Q: What surface does this minibinder cover on its target, a PKD domain-containing protein from an unclassified Pseudoclavibacter?

Target: MSSLLTPVLCRPCGGGGGGARLTAPAPPRSFTVSDVLTLAPASVSLMAEPSTWSIVGSHTNFFTTATKHTASGTVLGYPVTATFTPVSYRWDSGDGTTRETTTPGASWAALGQEDFTATATSHVYREKATVQASVTVVYTASVTLANGTSIPVTGTLDRASAAVAIELFTADTVITVGDCSEHPQQPRC

Starting binder: MSEFEKMFQKFSKLELKKRGFNPDDFIFSPEPEIDPKKGRVIYAYLDKVDKDGKIIQTIRIDL

Modelled complex:
């Protein structure tokens, strides 16, 4: 229900005053994260290599595709465009280990690295388990008003990925020599 | 070959290299198996064969 704006010159009869023009309220000098929450940053996903599994003692490569992006809407009555900028990444490996980076990582192929090698966002698991891994992207924001003015947002905004289940295996290596007649108990015999 | 099998093959070749083997001498054959005490187990067999196709060495990696 819209309120009727009724600026009324009081009647004691007579007296023309030049009415001051109603001025729109000035925008705030900053917004808070609560002010822009309804424009929430885009959802994020955890990427893992290998996908859905890994091996204890080897590297598991985590990365995410979060990017700088915009969203438009209304904040405190102002039509705005918010710009969300990723500034850090919090990795939860699901085994009690957390880590923070300033890079979103990338696949081994995109890094030009061999599979199962260390990356800035990789993790080495120590125990056989099934874990739930996730990433939280930490954004800063700014708001651009219709007149082009940028207004900062104080604080940061977090966007957590859905958890990804990873089955962790222990790898054991059995080495044989000779043929089946010499070693009838070896594998494949 | 599945993405799991491709990644498992890559892992297995790296394990052979660490142990001083040449992975190119071996043929990779993954096989799933159920161990009654451990549940599902996955094997990679890496077999070196002679000119007649006879297996002369096997390396097995268990997951």
């Amino acid at each position: 229900m819209s309120s009727l704006l009724t600026p009324v010159l009081c009647r004691p009869c007579g007296g023309g005053g030049g009415g001051a023009r109603l001025t729109a309220p000035a925008p705030p000098r900053s917004f808070t994260v609560s002010d822009v929450l309804t424009l929430a940053p885009a959802s994020v996903s955890l990427m893992a290599e290998p996908s859905t599994w890994s091996i204890v003692g080897s590297h598991t490569n985590f990365f995410t595709t979060a990017t700088k992006h915009t969203a438009s809407g209304t904040v405190l009555g102002y039509p705005v465009t918010a710009t969300f900028t990723p500034v850090s990444y919090r990795w939860d490996s699901g085994d009690g280990t957390t880590r923070e980076t300033t890079t979103p990582g990338a696949s081994w192929a995109a890094l030009g690295q061999e599979d199962f090698t260390a990356t800035a966002t990789s993790h080495v698991y120590r125990e056989k388990a099934t874990v739930q891994a996730s990433v939280t992207v930490v954004y800063t924001a700014s708001v651009t008003l219709a007149n082009g003015t940028s207004i900062p947002v104080t604080g940061t905004l977090d966007r957590a990925s859905a958890a990804v289940a990873i089955e962790l295996f222990t790898a054991d290596t059995v080495i044989t020599v000779g043929d089946c007649s010499e070693h009838p108990q070896q594998p494949r015999c | 070959m599945s993405e799991f099998e491709k990644m498992f093959q890559k892992f297995s070749k790296l394990e052979l290299k660490k142990r001083g083997f040449n992975p190119d001498d071996f043929i990779f054959s993954p096989e799933p198996e159920i161990d009654p005490k451990k549940g599902r187990v996955i094997y990679a067999y890496l077999d070196k064969v002679d000119k007649d196709g006879k297996i002369i060495q096997t390396i097995r990696i268990d997951l």

A: It covers a largely hydrophobic patch around target Trp53, Ile55 and Phe116, using its first helix. Its third strand pairs with the target strand running from Asp172 to Thr176, and its second reaches target Arg188. All structures and binding outcomes here are computed, not measured.

Q: The first round is Phe11Trp, at a helix residue resting against target Ile55, Phe116 and Ala171. What is the expected effect on binding?

A: It is expected to enhance binding, so this becomes the parent, the design that further replacements build on. Tryptophan keeps those contacts and adds a hydrogen bond to target Ser58. Its ring NH probably supplies a polar anchor that phenylalanine lacks.

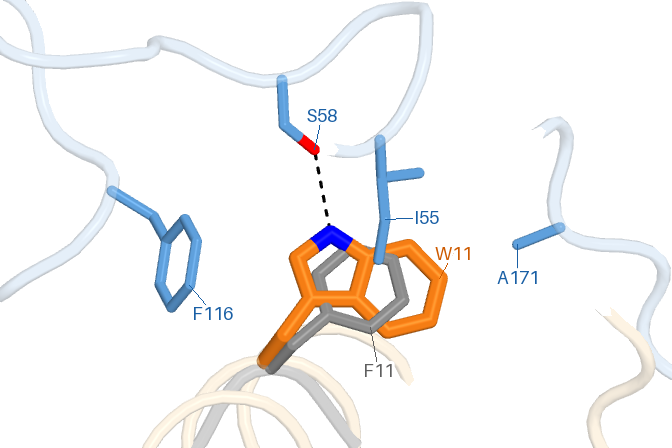
Phe11Trp, with the old side chain gray, the new one orange, and target Ile55, Ser58, Phe116 and Ala171 blue. The close-ups each come from a single predicted structure, whose polar contacts are dashed; the description keeps to bonds found in a majority of the models.

Q: Binder Leu63 ends the third strand against target Ile55, Phe169 and Ala171. What's the binding outcome of Leu63Arg?

A: A large predicted reduction. Arginine keeps only Phe169, and binder Asp62 loses its backbone hydrogen bond to target Asp172. A charge seems poorly suited to this hydrophobic site.

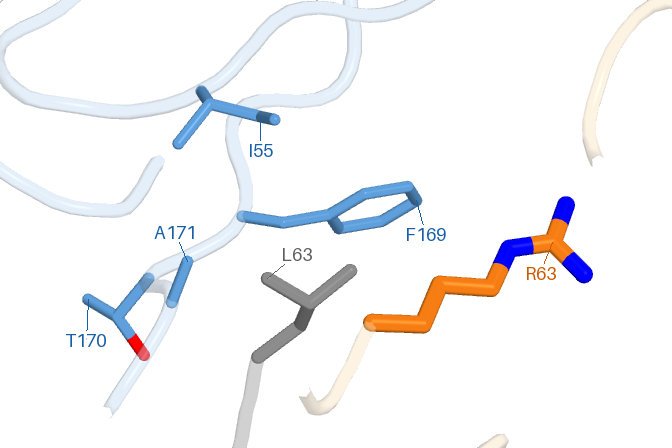
Leu63Arg beside target Ile55, Phe169, Thr170 and Ala171.

Q: Leu14Arg changes a helix contact with target Phe116, and Asp62Ser a strand residue paired with target Asp172. Does this variant bind more tightly than the parent?

A: No, about as tightly in the prediction, so the parent stays. Arginine retains Phe116 and adds a salt bridge to target Glu114, while serine preserves the backbone pairing. The bridge may barely repay the cost of shedding water, or the replacements may offset each other.

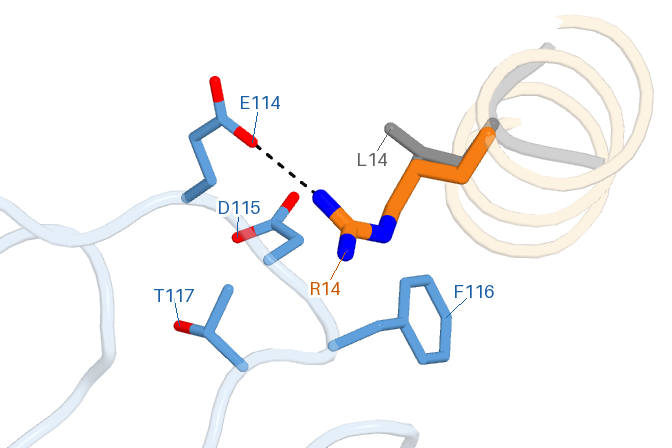
Leu14Arg beside target Glu114, Asp115, Phe116 and Thr117.

Q: Binder Phe4, in the helix, touches target Trp53, and Ile59, in the binder's third strand, touches target Ile175. What should Phe4Ser with Ile59Arg do?

A: The pair is expected to diminish binding. Serine still meets Trp53 and hydrogen-bonds to it, but arginine only grazes target Ile175 and Thr176. The binder shifts, and its Lys54 loses a salt bridge to target Asp179. Reduced hydrophobic burial at either position could be responsible.

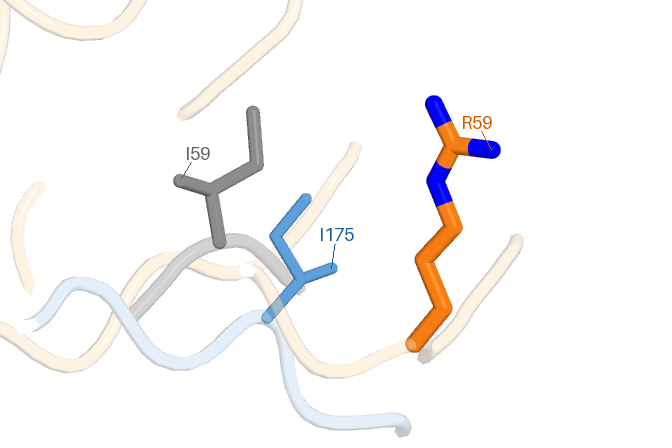
Ile59Arg near target Ile175, with the old binder overlaid on the new pose.

Q: What's the outcome of Pro32Ala, at a first-strand position with no stable target contact, plus Asp62Ser opposite target Asp172?

A: A predicted improvement, and both enter the parent. Alanine makes no lasting contact either, serine keeps the backbone bond, and binder Ile61 gains contact with target Thr173. The strands may settle better, but the contacts don't reveal which replacement helps.

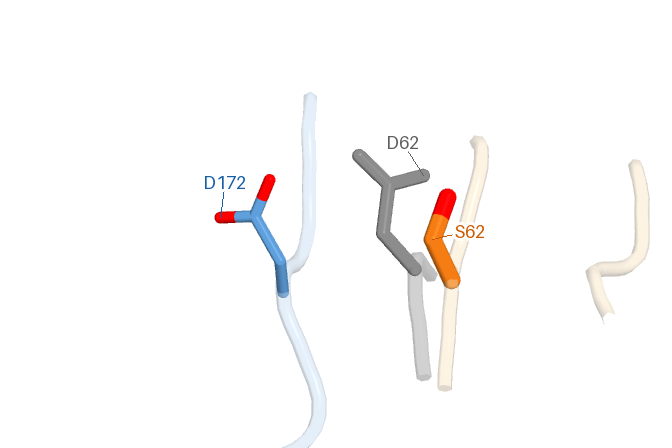
Asp62Ser opposite target Asp172.

Q: Phe21Trp alters a loop residue lying on target Ile175, and Ile56Val a third-strand residue brushing target Gly178 and Asp179. Is binding tighter than the parent's?

A: No, it is modelled as about equally tight, and neither is kept. Tryptophan still meets Ile175, and valine forms a backbone hydrogen bond with Gly178. Losses elsewhere, including binder Ile61 against target Thr173, may cancel any gain.

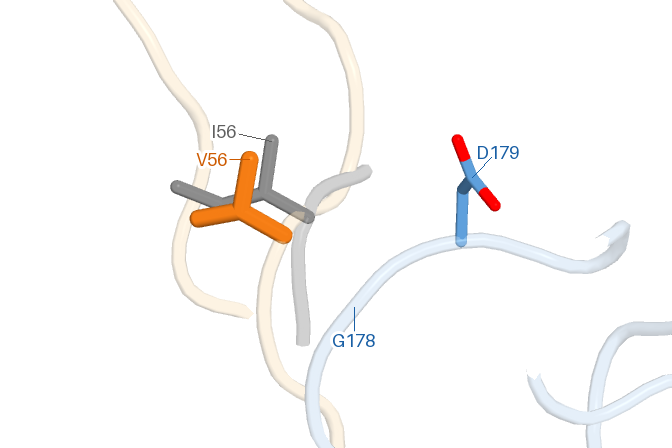
Ile56Val beside target Gly178 and Asp179.

Q: What effect is expected from Leu14Met, where the binder's leucine leans on target Phe116?

A: Essentially none is expected, so leucine stays. Methionine touches the same ring, suggesting that either hydrophobic chain serves here.

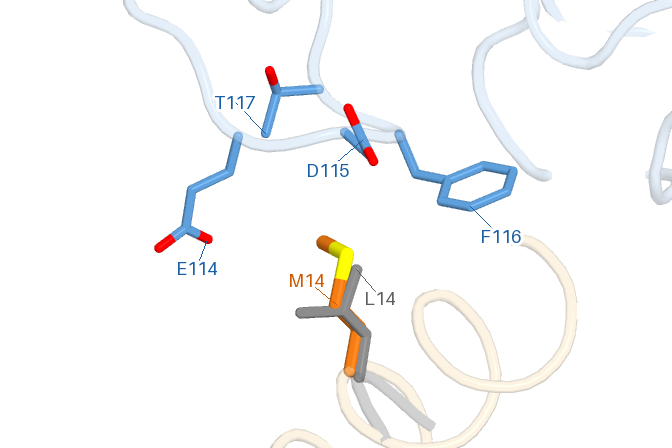
Leu14Met beside target Glu114, Asp115, Phe116 and Thr117.

Q: In the binder's helix, Phe8 skims target Trp53, while Trp11 sits on the hydrophobic patch and bonds to target Ser58. What comes of Phe8Tyr with Trp11Phe?

A: A large reduction in predicted binding. Tyrosine still only skims Trp53, and phenylalanine keeps the hydrophobic contacts but loses the Ser58 bond. That loss is a plausible cause given the first round, although tyrosine may contribute.

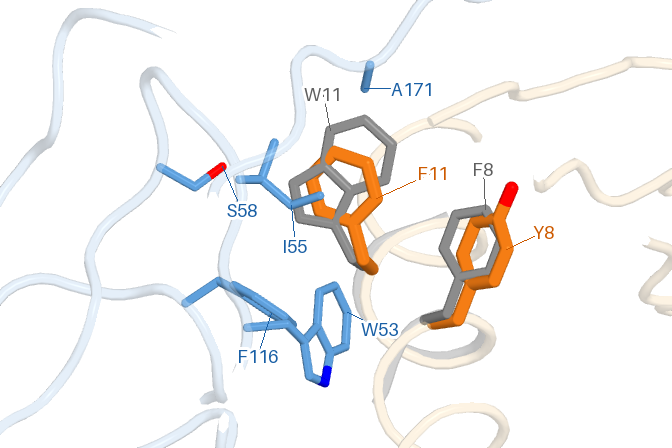
Trp11Phe and Phe8Tyr with target Trp53, Ile55, Ser58, Phe116 and Ala171.

Q: Does Leu63Tyr, replacing the leucine against target Ile55, Phe169 and Ala171, bind more tightly than the parent?

A: No, it is predicted to bind far less tightly. Tyrosine keeps those partners and even adds a backbone hydrogen bond with target Thr170, though binder Ile42 loses target Phe169. The contacts hardly explain so large a drop; perhaps the bulkier, more polar ring fits poorly.

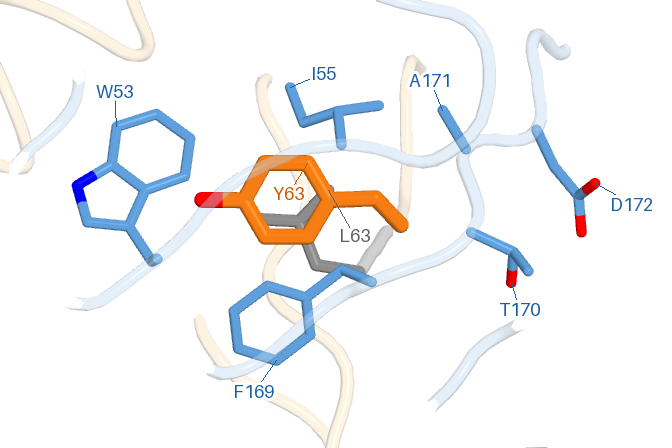
Leu63Tyr among target Trp53, Ile55, Phe169, Thr170, Ala171 and Asp172.

Q: Phe4Leu changes the ring on target Trp53, and Trp11Phe the ring bonded to target Ser58. What is their expected effect?

A: They are expected to diminish binding greatly. Leucine maintains contact with Trp53, while the Ser58 bond disappears again. Both rounds that remove binder Trp11 fare badly, which points to its importance, though neither isolates it.

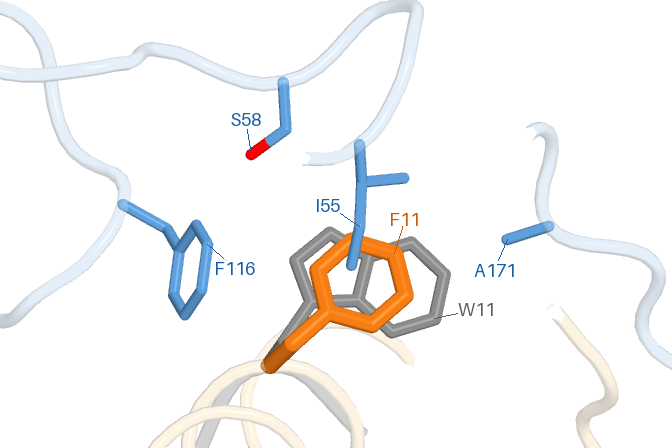
Trp11Phe beside target Ile55, Ser58, Phe116 and Ala171.

Q: What's the outcome of Phe4Tyr, also at target Trp53, with Arg60Trp, where the binder's backbone pairs with target Val174?

A: A predicted reduction. Both interactions persist, and tryptophan lies against target Val174 and Pro187. However, binder Gln57 loses a hydrogen bond to target Thr176, and binder Thr58 loses contact with target Arg188. The large ring may disturb the strand, but tyrosine could also be responsible.

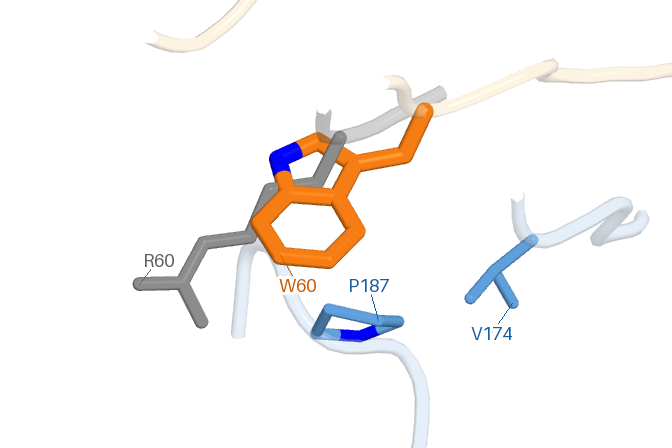
Arg60Trp beside target Val174 and Pro187.

Q: Binder Asp47, in the second strand, forms a salt bridge with target Arg188, and binder Leu63 meets target Ile55, Phe169 and Ala171. Does Asp47Lys with Leu63Thr tighten binding?

A: No, computed binding is far weaker. Lysine scarcely reaches Arg188, and threonine keeps only Phe169. Charge repulsion and an underfilled hydrophobic site could both contribute.

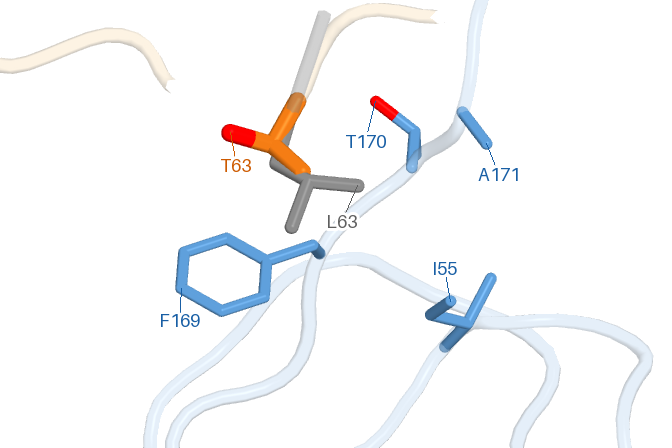
Leu63Thr beside target Ile55, Phe169, Thr170 and Ala171.

Q: What is expected from Leu63Val at that same hydrophobic site, plus Tyr45Val, where the second strand lies against target Pro187 and Arg188?

A: Binding is expected to fall sharply. Binder Val63 retains target Phe169 and Ala171 but misses Ile55. Binder Val45 has no stable partner, and the salt bridge from binder Asp47 is lost too. The valines seem too short, though their effects can't be separated.

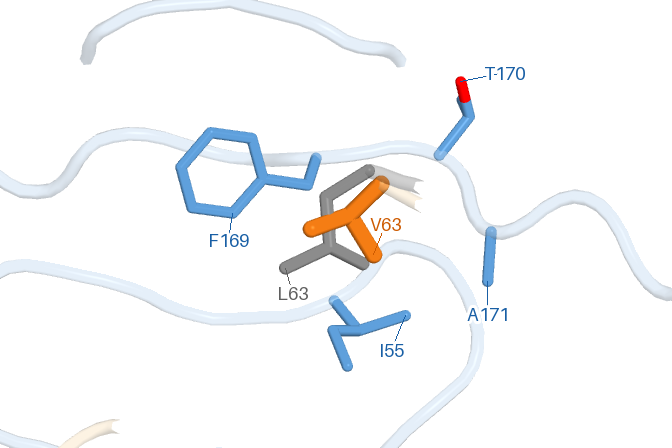
Leu63Val beside target Ile55, Phe169, Thr170 and Ala171.

Q: Phe8Leu and Leu14Arg replace helix residues that respectively graze target Trp53 and rest on target Phe116. What's the binding outcome?

A: A predicted improvement, making this the parent. Binder Leu8 lightly touches target Trp53 and Ile55, binder Arg14 keeps target Phe116 while bridging to Glu114, and binder Arg60 gains target Pro187. The same bridge brings no net gain in the third round, so the benefit may depend on Leu8 or on the combination.

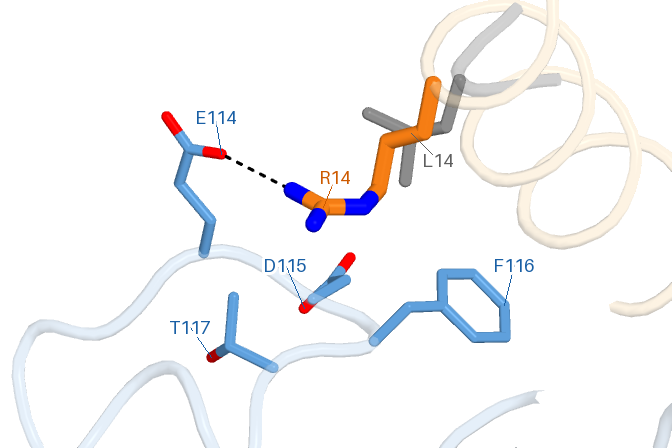
Leu14Arg with target Glu114, Asp115, Phe116 and Thr117.

Q: Arg19Glu changes a helix contact with target Thr173, and Phe21Leu the loop contact with target Ile175. Does this variant bind more tightly than the parent?

A: No, less tightly by prediction, so it is set aside. Neither new residue holds a target contact, and binder Arg40 loses its salt bridge to target Glu167. Shorter side chains or the reversed charge may loosen this edge of the interface.

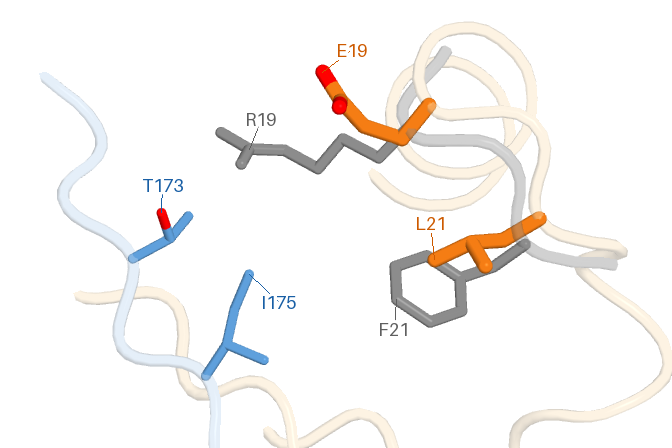
Arg19Glu and Phe21Leu near target Thr173 and Ile175.

Q: Which design comes out best overall?

A: The one carrying Phe8Leu, Phe11Trp, Leu14Arg, Pro32Ala and Asp62Ser. It is predicted to bind far better than the starting design, with a confidently modelled interface.

Final binder: MSEFEKMLQKWSKRELKKRGFNPDDFIFSPEAEIDPKKGRVIYAYLDKVDKDGKIIQTIRISL

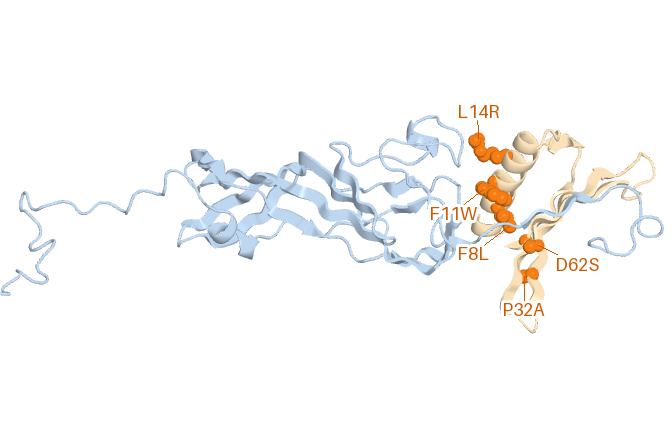
The final complex, with the target pale blue, the binder pale orange, and side chains that differ from the start as orange spheres.

Q: What does this target want from a binder?

A: The predictions favor a strand paired with target Asp172, Val174, Thr176 and Gly178, alongside a helix covering the hydrophobic patch. The clearest binder preferences are tryptophan at 11, combining hydrophobic contact with a bond to target Ser58, and leucine at 63. Arginine or tyrosine at 63 is strongly disfavored, as are the pairs containing threonine or valine there.

Binder position 14 accepts leucine, methionine or arginine against target Phe116, and position 62, which bonds through its backbone, accepts aspartate or serine. Leucine at 8 and alanine at 32 are supported only in combination.

Paired replacements also suggest, less firmly, keeping binder Phe4, Phe21, Tyr45 and Ile59 for their hydrophobic contacts, and avoiding tryptophan at 60 or charge reversals at binder Arg19 and Asp47. An added contact alone is no reason to expect tighter binding.